Engineer: The target is a PepSY domain-containing protein from Eubacteriales, with the sequence: MEEFFKAIEDKIRAAGYQGPLDGEALYDEICDEIEDKENGSYLFLSKKDNGDIFEYKVDVMDEEFNLSYVHITAGDGVFHADFDQ

The starting binder is this nanobody: QVQLVETGGGLVQPGGSLRLSCTASGFTFSFANMNWVRQAPGKGLEWLSGIISIGGFPYYADSVKGRFTISRDNAKNTLYLQMNSLQPDDTAVYFCAKSRPGKPDGYDLGALDIWGQGTQVTVSS

Folding the sequences together gives this model.
Amino acid sequence: MEEFFKAIEDKIRAAGYQGPLDGEALYDEICDEIEDKENGSYLFLSKKDNGDIFEYKVDVMDEEFNLSYVHITAGDGVFHADFDQ
Amino acid sequence: QVQLVETGGGLVQPGGSLRLSCTASGFTFSFANMNWVRQAPGKGLEWLSGIISIGGFPYYADSVKGRFTISRDNAKNTLYLQMNSLQPDDTAVYFCAKSRPGKPDGYDLGALDIWGQGTQVTVSS
């Protein structure tokens, strides 16, 4: 389990983002956002305590989801982590 | 109708290699977390490997790490297990299985909700 959440964090680090990351909290946040959503594609924005803005592109199908990307706007730059296969 | 079908099992000599396939239908394969599990004769189920839909991240039981490689081809709705350096104690029925929707629980066999019928792998001289 920690390997999965760490892999999410590593992908975002590889995109260059150096701010705070918690892969489990990110996953939980997405799960909460999609809980009552119909099938479809969604954009979710999350403003973190330090002011960084995370944008999640999420496709939802029957209680499951696929994360396409995480896009981060921060004071030191803009970062894009692609999770599509 | 939801279905998983394993193929590619057979008889191999010790040290040999074998590639298993699992073809999925009836659900959106690319969204699913997928797994390989085996059952040796007279033994319980042993989880071997999983691959997460998000980013395609593979993970492995210590017993097979370095010898087995999980992969997926979402365009073909197919899960693969490449098995190298096979030994007699790898003899088992190999199952592919789909994880239940929700937060990944790693190695929990109880979190696997759809199972194939299995394919026999026998490692013998």
């Amino acid at each position: 389990m920690e390997e999965f959440f760490k892999a999410i964090e590593d992908k975002i680090r590889a995109a260059g983002y150096q701010g705070p990351l918690d892969g489990e909290a990110l996953y939980d946040e997405i799960c909460d956002e999609i809980e009552d959503k119909e099938n479809g594609s969604y954009l979710f924005l999350s403003k973190k305590d330090n002011g960084d803005i995370f944008e999640y592109k999420v496709d939802v199908m029957d209680e499951e989801f696929n994360l396409s990307y995480v896009h981060i706007t921060a004071g030191d730059g803009v970062f894009h982590a692609d999770f599509d296969q | 109708q939801v279905q998983l079908v394993e193929t590619g099992g057979g008889l191999v000599q010790p040290g040999g290699s074998l590639r298993l396939s699992c073809t999925a239908s009836g659900f959106t394969f690319s969204f699913a977390n997928m797994n390989w599990v085996r059952q040796a004769p007279g033994k319980g189920l042993e989880w071997l490997s999983g691959i997460i839909s998000i980013g395609g991240f593979p993970y492995y039981a210590d017993s097979v790490k370095g010898r087995f490689t999980i992969s997926r081809d979402n365009a073909k709705n197919t899960l693969y297990l490449q098995m190298n350096s096979l030994q007699p104690d790898d003899t088992a029925v190999y199952f592919c299985a789909k994880s239940r929707p929700g937060k990944p629980d790693g190695y929990d066999l109880g979190a696997l909700d759809i199972w194939g019928q299995g394919t026999q792998v026998t490692v013998s001289s």

Analyst: The structures and binding outcomes are all computational estimates, and none has been measured.

Engineer: Numbering sequentially along each chain, does serine in place of the nanobody's Phe57 make it stickier?

Analyst: No, it is predicted to be less sticky than the starting design, our reference. In CDR2, Phe57 lies against target Ala7, Lys11 and Phe83. Serine probably offers too little nonpolar surface to replace the ring, though the variant has no reliable pose to confirm that.

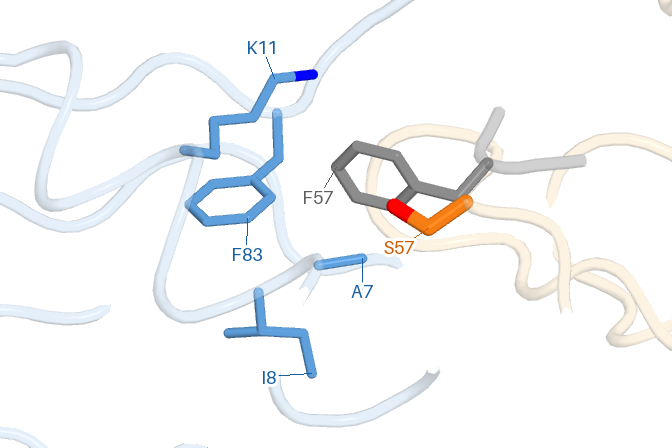
Serine (orange) in place of binder Phe57 (gray), with target Ala7, Ile8, Lys11 and Phe83 in blue. Dashes in these pictures mark polar contacts in a single prediction; the discussion ignores those that don't recur across predictions.

Engineer: What's leucine in place of Phe31 likely to do to binding?

Analyst: Likely diminish it, according to the predictions. This CDR1 ring spreads over the target's strand residues Asp59 to Met61 and Glu64 to Asn66. A shorter, branched leucine may not span that surface, but its placement is uncertain.

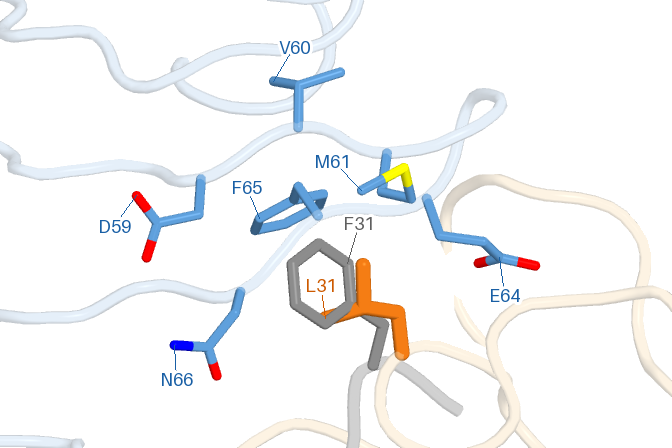
Leucine in place of binder Phe31, with target Asp59 to Met61 and Glu64 to Asn66.

Engineer: Does the nanobody bind better with lysine in place of Tyr59?

Analyst: No, predicted binding is worse. Tyr59, in CDR2, only grazes target Glu3, and the variant cannot be positioned with confidence, so the contacts leave the loss unexplained.

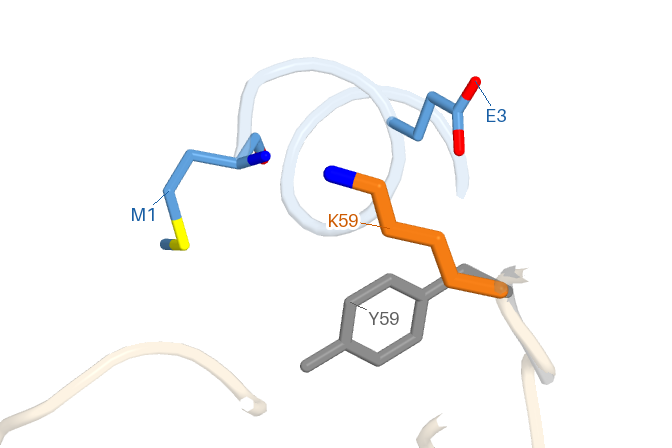
Lysine in place of binder Tyr59, overlaid on the reference pose, with target Met1 and Glu3.

Engineer: Characterise the effect of lysine in place of Asp105.

Analyst: Neutral: computed binding is essentially unaltered. Either residue at this CDR3 position just brushes target Met1, which may be why reversing the charge matters little.

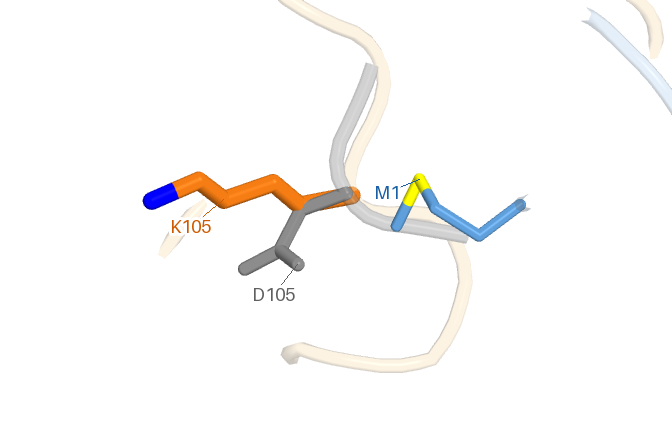
Lysine in place of binder Asp105, with target Met1.

Engineer: Does asparagine in place of Gly56 retain, exceed or fall short of the reference's binding?

Analyst: It far exceeds it in the predictions, and becomes the reference. Gly56 in CDR2 hardly reaches Gln85, the last residue of the target sequence, whereas asparagine rests against it. An amide plausibly suits that polar neighbour, although the added contact seems modest for so large a gain.

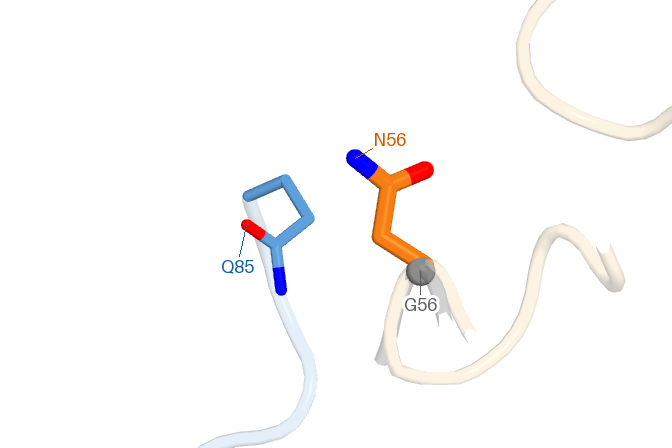
Asparagine in place of binder Gly56, with target Gln85.

Engineer: Does methionine in place of Gly102 make the binder stickier?

Analyst: No, it is modelled as about equally sticky, so glycine stays. Where this CDR3 glycine skims target Tyr27, methionine makes a backbone hydrogen bond to it and reaches target Cys31, Ile34 and Phe65. Binder Ile54 and Asp105 gain contacts too, but binder Lys103 loses target Phe5 and its salt bridge to Glu24. The gains and losses may cancel.

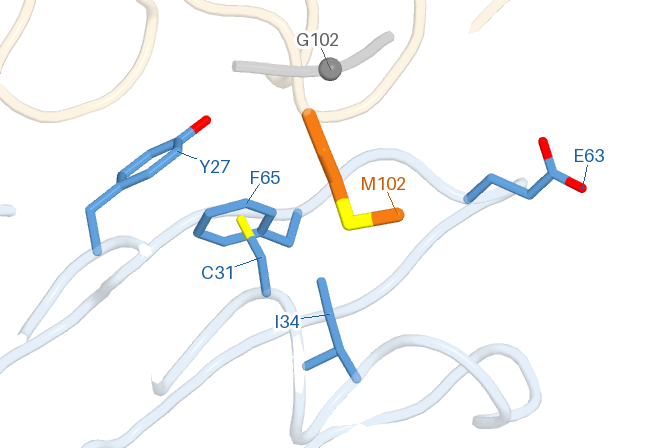
Methionine in place of binder Gly102, with target Tyr27, Cys31, Ile34 and Phe65.

Engineer: What's phenylalanine in place of Lys103 likely to do?

Analyst: It is expected to diminish binding. This CDR3 lysine lies along target Phe5 and Tyr27 and forms salt bridges with Glu24 and Asp28. Phenylalanine cannot pair with those acids and finds no lasting contact, which probably explains the drop. Binder Asn56 also slips off target Gln85.

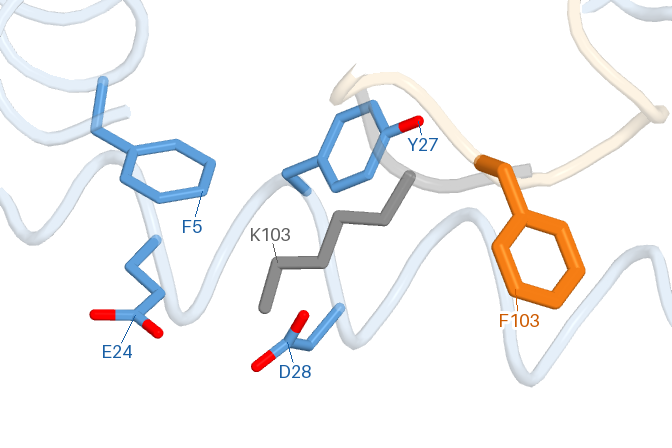
Phenylalanine in place of binder Lys103, with target Phe5, Glu24, Tyr27 and Asp28.

Engineer: Does the nanobody bind better with leucine in place of Gly55?

Analyst: Yes, far better by prediction, and this variant becomes the reference. The CDR2 glycine offers a backbone hydrogen bond to target Gln85. Leucine instead nestles against Ala7, Ile8 and Lys11 on a target helix, along with Phe83. Binder Ile52 picks up target Met1, and binder Ile54 picks up Phe83. Burying this largely nonpolar patch appears to outweigh losing both that hydrogen bond and binder Asn56's contact with Gln85.

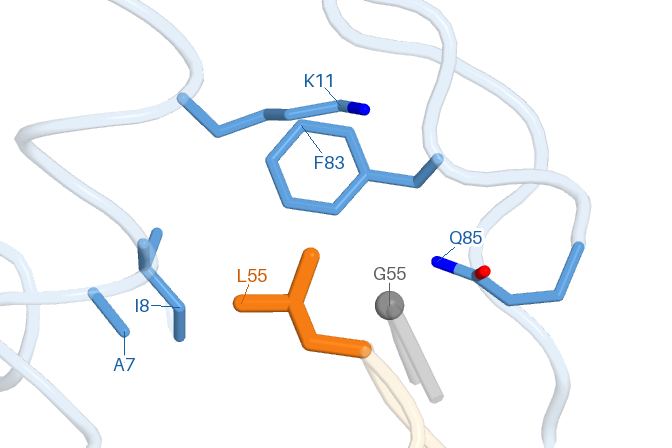
Leucine in place of binder Gly55, with target Ala7, Ile8, Lys11, Phe83 and Gln85.

Engineer: Characterise the effect of phenylalanine in place of Ile54.

Analyst: Strongly unfavourable: predicted binding suffers badly. Ile54 in CDR2 sits among the target's aromatic Phe4, Tyr27, Phe65 and Phe83. Phenylalanine keeps these and adds target Ile8 and Leu67, while binder Ser53 gains a hydrogen bond to target Asn66. The contacts therefore don't explain the loss; the ring may be too bulky to fit comfortably.

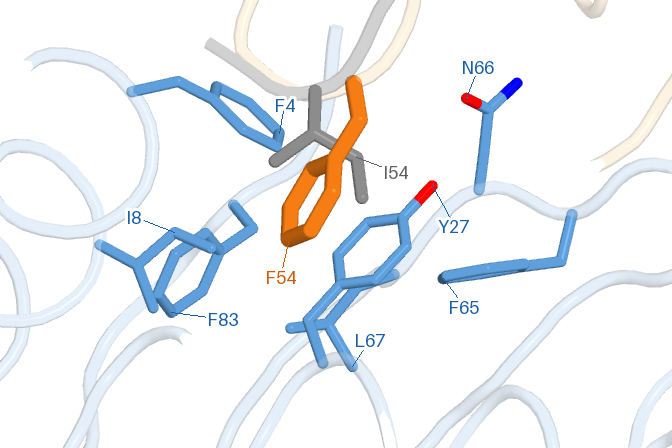
Phenylalanine in place of binder Ile54, with target Phe4, Ile8, Tyr27, Phe65, Leu67 and Phe83.

Engineer: Does valine in place of Ile52 retain, exceed or fall short of the reference's binding?

Analyst: It retains it, as modelled. This CDR2 isoleucine touches target Met1 and Phe4, and the smaller valine keeps only Phe4, suggesting that its contact with Met1 is dispensable. The reference keeps isoleucine.

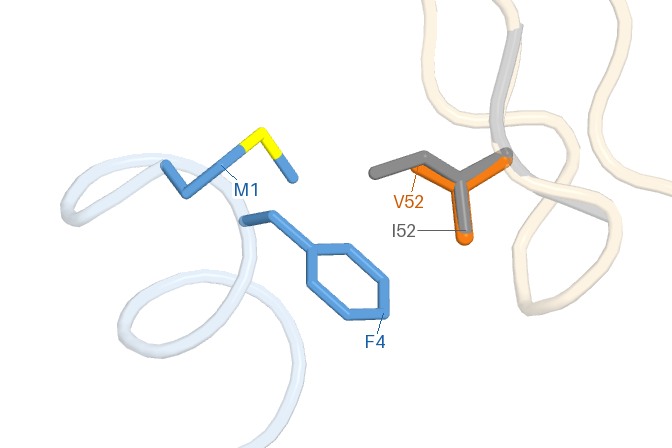
Valine in place of binder Ile52, with target Met1 and Phe4.

Engineer: Does tryptophan in place of Phe57 make the binder stickier?

Analyst: No, about equally sticky in the predictions, so it is not adopted. Phe57 now rests on the target helix at Glu3, Phe4 and Ala7. Tryptophan gives up Ala7, but its broad ring seems to serve as well against the others. Binder Ile54 loses target Tyr27 without evident cost.

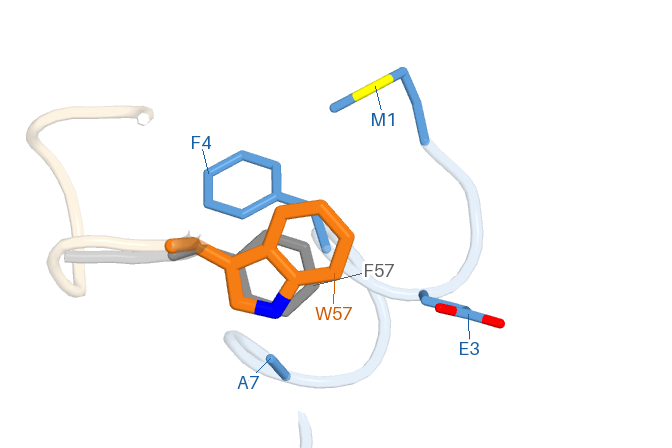
Tryptophan in place of binder Phe57, with target Glu3, Phe4 and Ala7.

Engineer: What's methionine in place of Phe57 likely to do?

Analyst: Likely diminish binding, the predictions say. Like tryptophan, methionine keeps target Glu3 and Phe4 and loses Ala7, so that loss alone can't be the reason. Given that serine also fares worse, I infer that a flat aromatic face matters here.

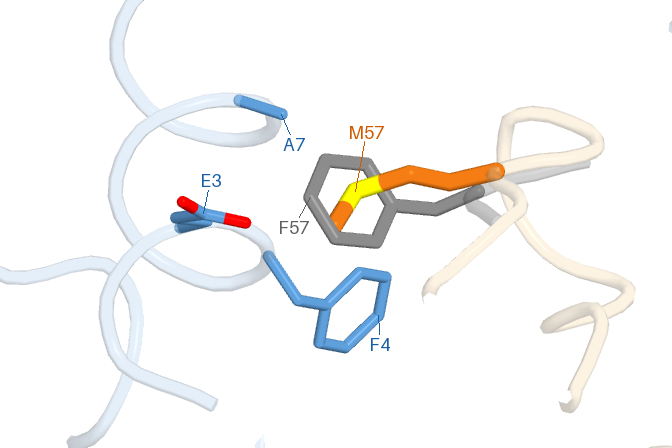
Methionine in place of binder Phe57, with target Glu3, Phe4 and Ala7.

Engineer: Does the nanobody bind better with tryptophan in place of Leu55?

Analyst: No, computed binding is worse. Tryptophan keeps target Ala7, Lys11 and Phe83 but misses Ile8, and binder Ile54 comes away from target Tyr27 and Phe83. New hydrogen bonds from binder Ser30 and Ser53 to target Asn66 apparently don't compensate. The large ring may keep CDR2 from seating closely.

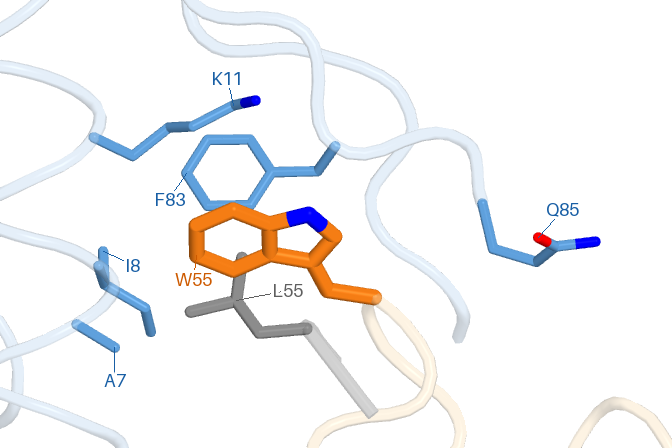
Tryptophan in place of binder Leu55, with target Ala7, Ile8, Lys11 and Phe83.

Engineer: Characterise the effect of arginine in place of Tyr107.

Analyst: Favourable: predicted binding improves, making this the reference. The CDR3 tyrosine has no consistent target contact, and arginine only grazes target Met1. Binder Asp105 settles against Met1, while binder Lys103 loses target Phe5 and Glu24, salt bridge included. These shifts don't clearly explain the gain. Extra positive charge might suit this acidic target, although lysine at binder position 105 brings no such benefit.

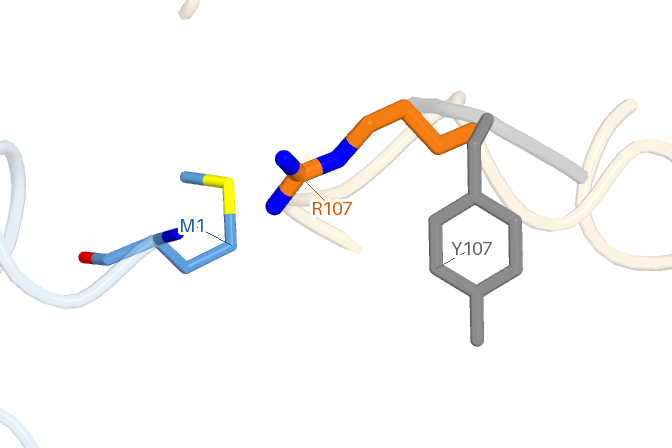
Arginine in place of binder Tyr107, with target Met1.

Engineer: Does arginine in place of Thr28 retain, exceed or fall short of the reference's binding?

Analyst: It is predicted to retain it. Both residues lean on target Met61 from CDR1, and the longer, charged side chain finds no new partner. Threonine stays.

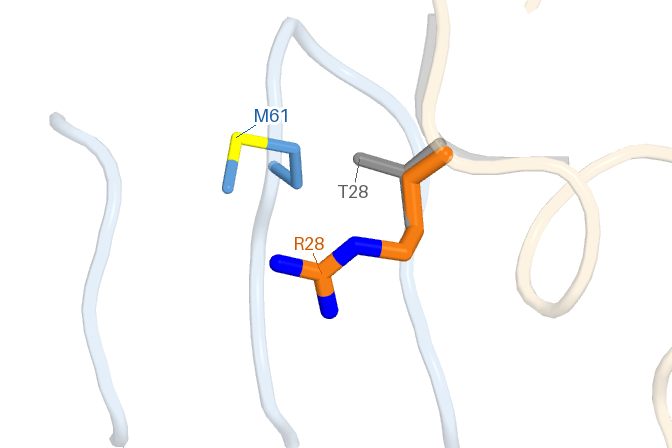
Arginine in place of binder Thr28, with target Met61.

Engineer: Does glutamate in place of Phe31 make the binder stickier?

Analyst: No, far less sticky, as modelled. Glutamate keeps target Met61, Phe65 and Asn66 and hydrogen-bonds to the Met61 backbone, but loses Asp59, Val60 and Glu64. Binder Thr28 gains a hydrogen bond to target Asp62, yet binder Lys98 loses its salt bridge with target Glu64, and binder Ile54 leaves target Phe83. A negative charge is probably costly to bury beside these acidic residues.

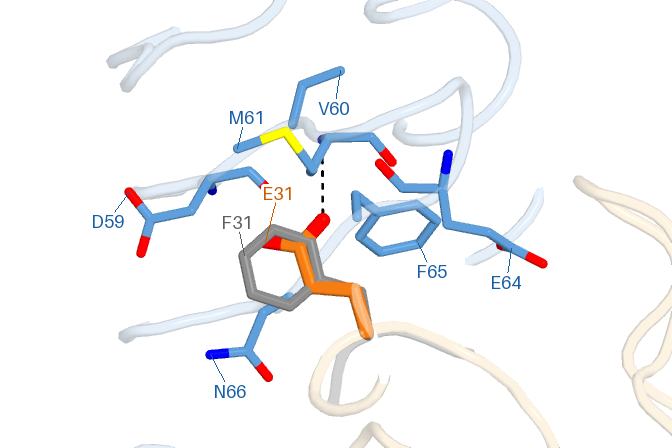
Glutamate in place of binder Phe31, with target Asp59 to Met61 and Glu64 to Asn66.

Engineer: What's methionine in place of Phe31 likely to do?

Analyst: Likely nothing: predicted binding holds, and phenylalanine stays. Methionine covers the same target residues except Val60. Set beside leucine and glutamate, this suggests that the position needs a nonpolar side chain with enough reach, aromatic or not.

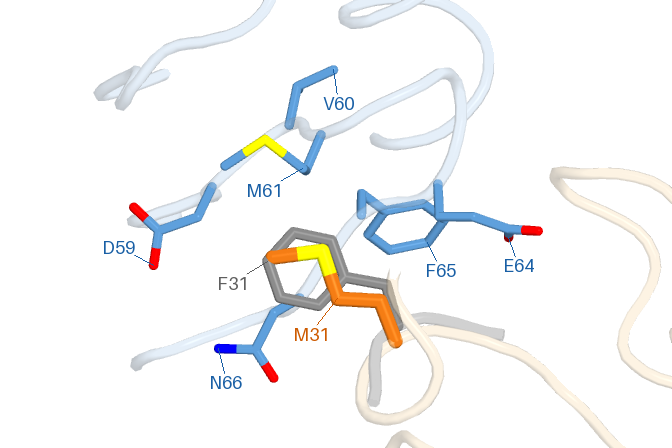
Methionine in place of binder Phe31, with target Asp59 to Met61 and Glu64 to Asn66.

Engineer: Does the nanobody bind better with leucine in place of Asn33?

Analyst: No, it is expected to bind worse. Asn33 in CDR1 lightly touches target Tyr27, while leucine makes no stable contact. Binder Asp105 loses target Met1, and binder Lys103 regains target Phe5 and the Glu24 salt bridge. Asparagine may help position CDR3, but the contacts give no clear cause.

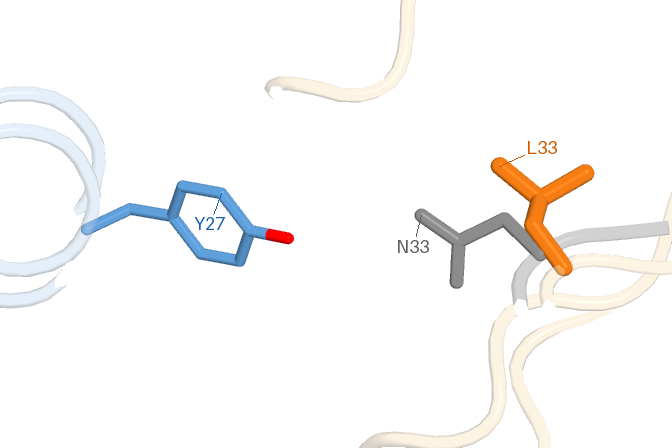
Leucine in place of binder Asn33, with target Tyr27.

Engineer: Which design ranks best overall?

Analyst: The one combining leucine in place of Gly55, asparagine in place of Gly56 and arginine in place of Tyr107. Its predicted binding is far better than the starting design's, with a confidently modelled interface. Its sequence is: QVQLVETGGGLVQPGGSLRLSCTASGFTFSFANMNWVRQAPGKGLEWLSGIISILNFPYYADSVKGRFTISRDNAKNTLYLQMNSLQPDDTAVYFCAKSRPGKPDGRDLGALDIWGQGTQVTVSS

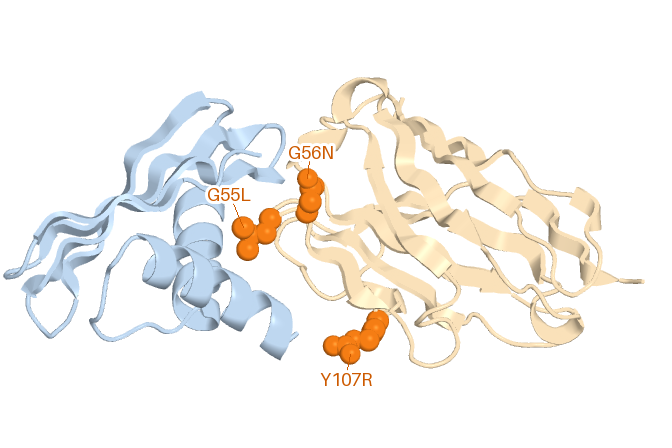
The whole final complex, with the target pale blue, the binder pale orange and side chains that differ from the start as orange spheres.

Engineer: What does this target want from a binder?

Analyst: The predictions favour a closely fitted, nonpolar CDR2. That means isoleucine at binder position 54 among the target's aromatic residues, leucine at 55 against target Ala7, Ile8, Lys11 and Phe83, and an aromatic ring at 57 along the same helix. In CDR1, position 31 wants phenylalanine or methionine across the target's strands.

Around that core, they favour the binder's Asn56 and Arg107, and keeping its Asn33, Tyr59 and Lys103, although the final contacts explain these preferences poorly. Binder Lys98 pairs with target Glu64 but is never varied. Binder positions 28, 52, 102 and 105 tolerate the changes tried.

The predictions argue most strongly against glutamate at binder position 31 and phenylalanine at 54. They also disfavour leucine at 31, tryptophan at 55 and losing the ring at 57. Fit appears to matter more than size, since a larger side chain can touch more of this target and still be predicted to bind worse.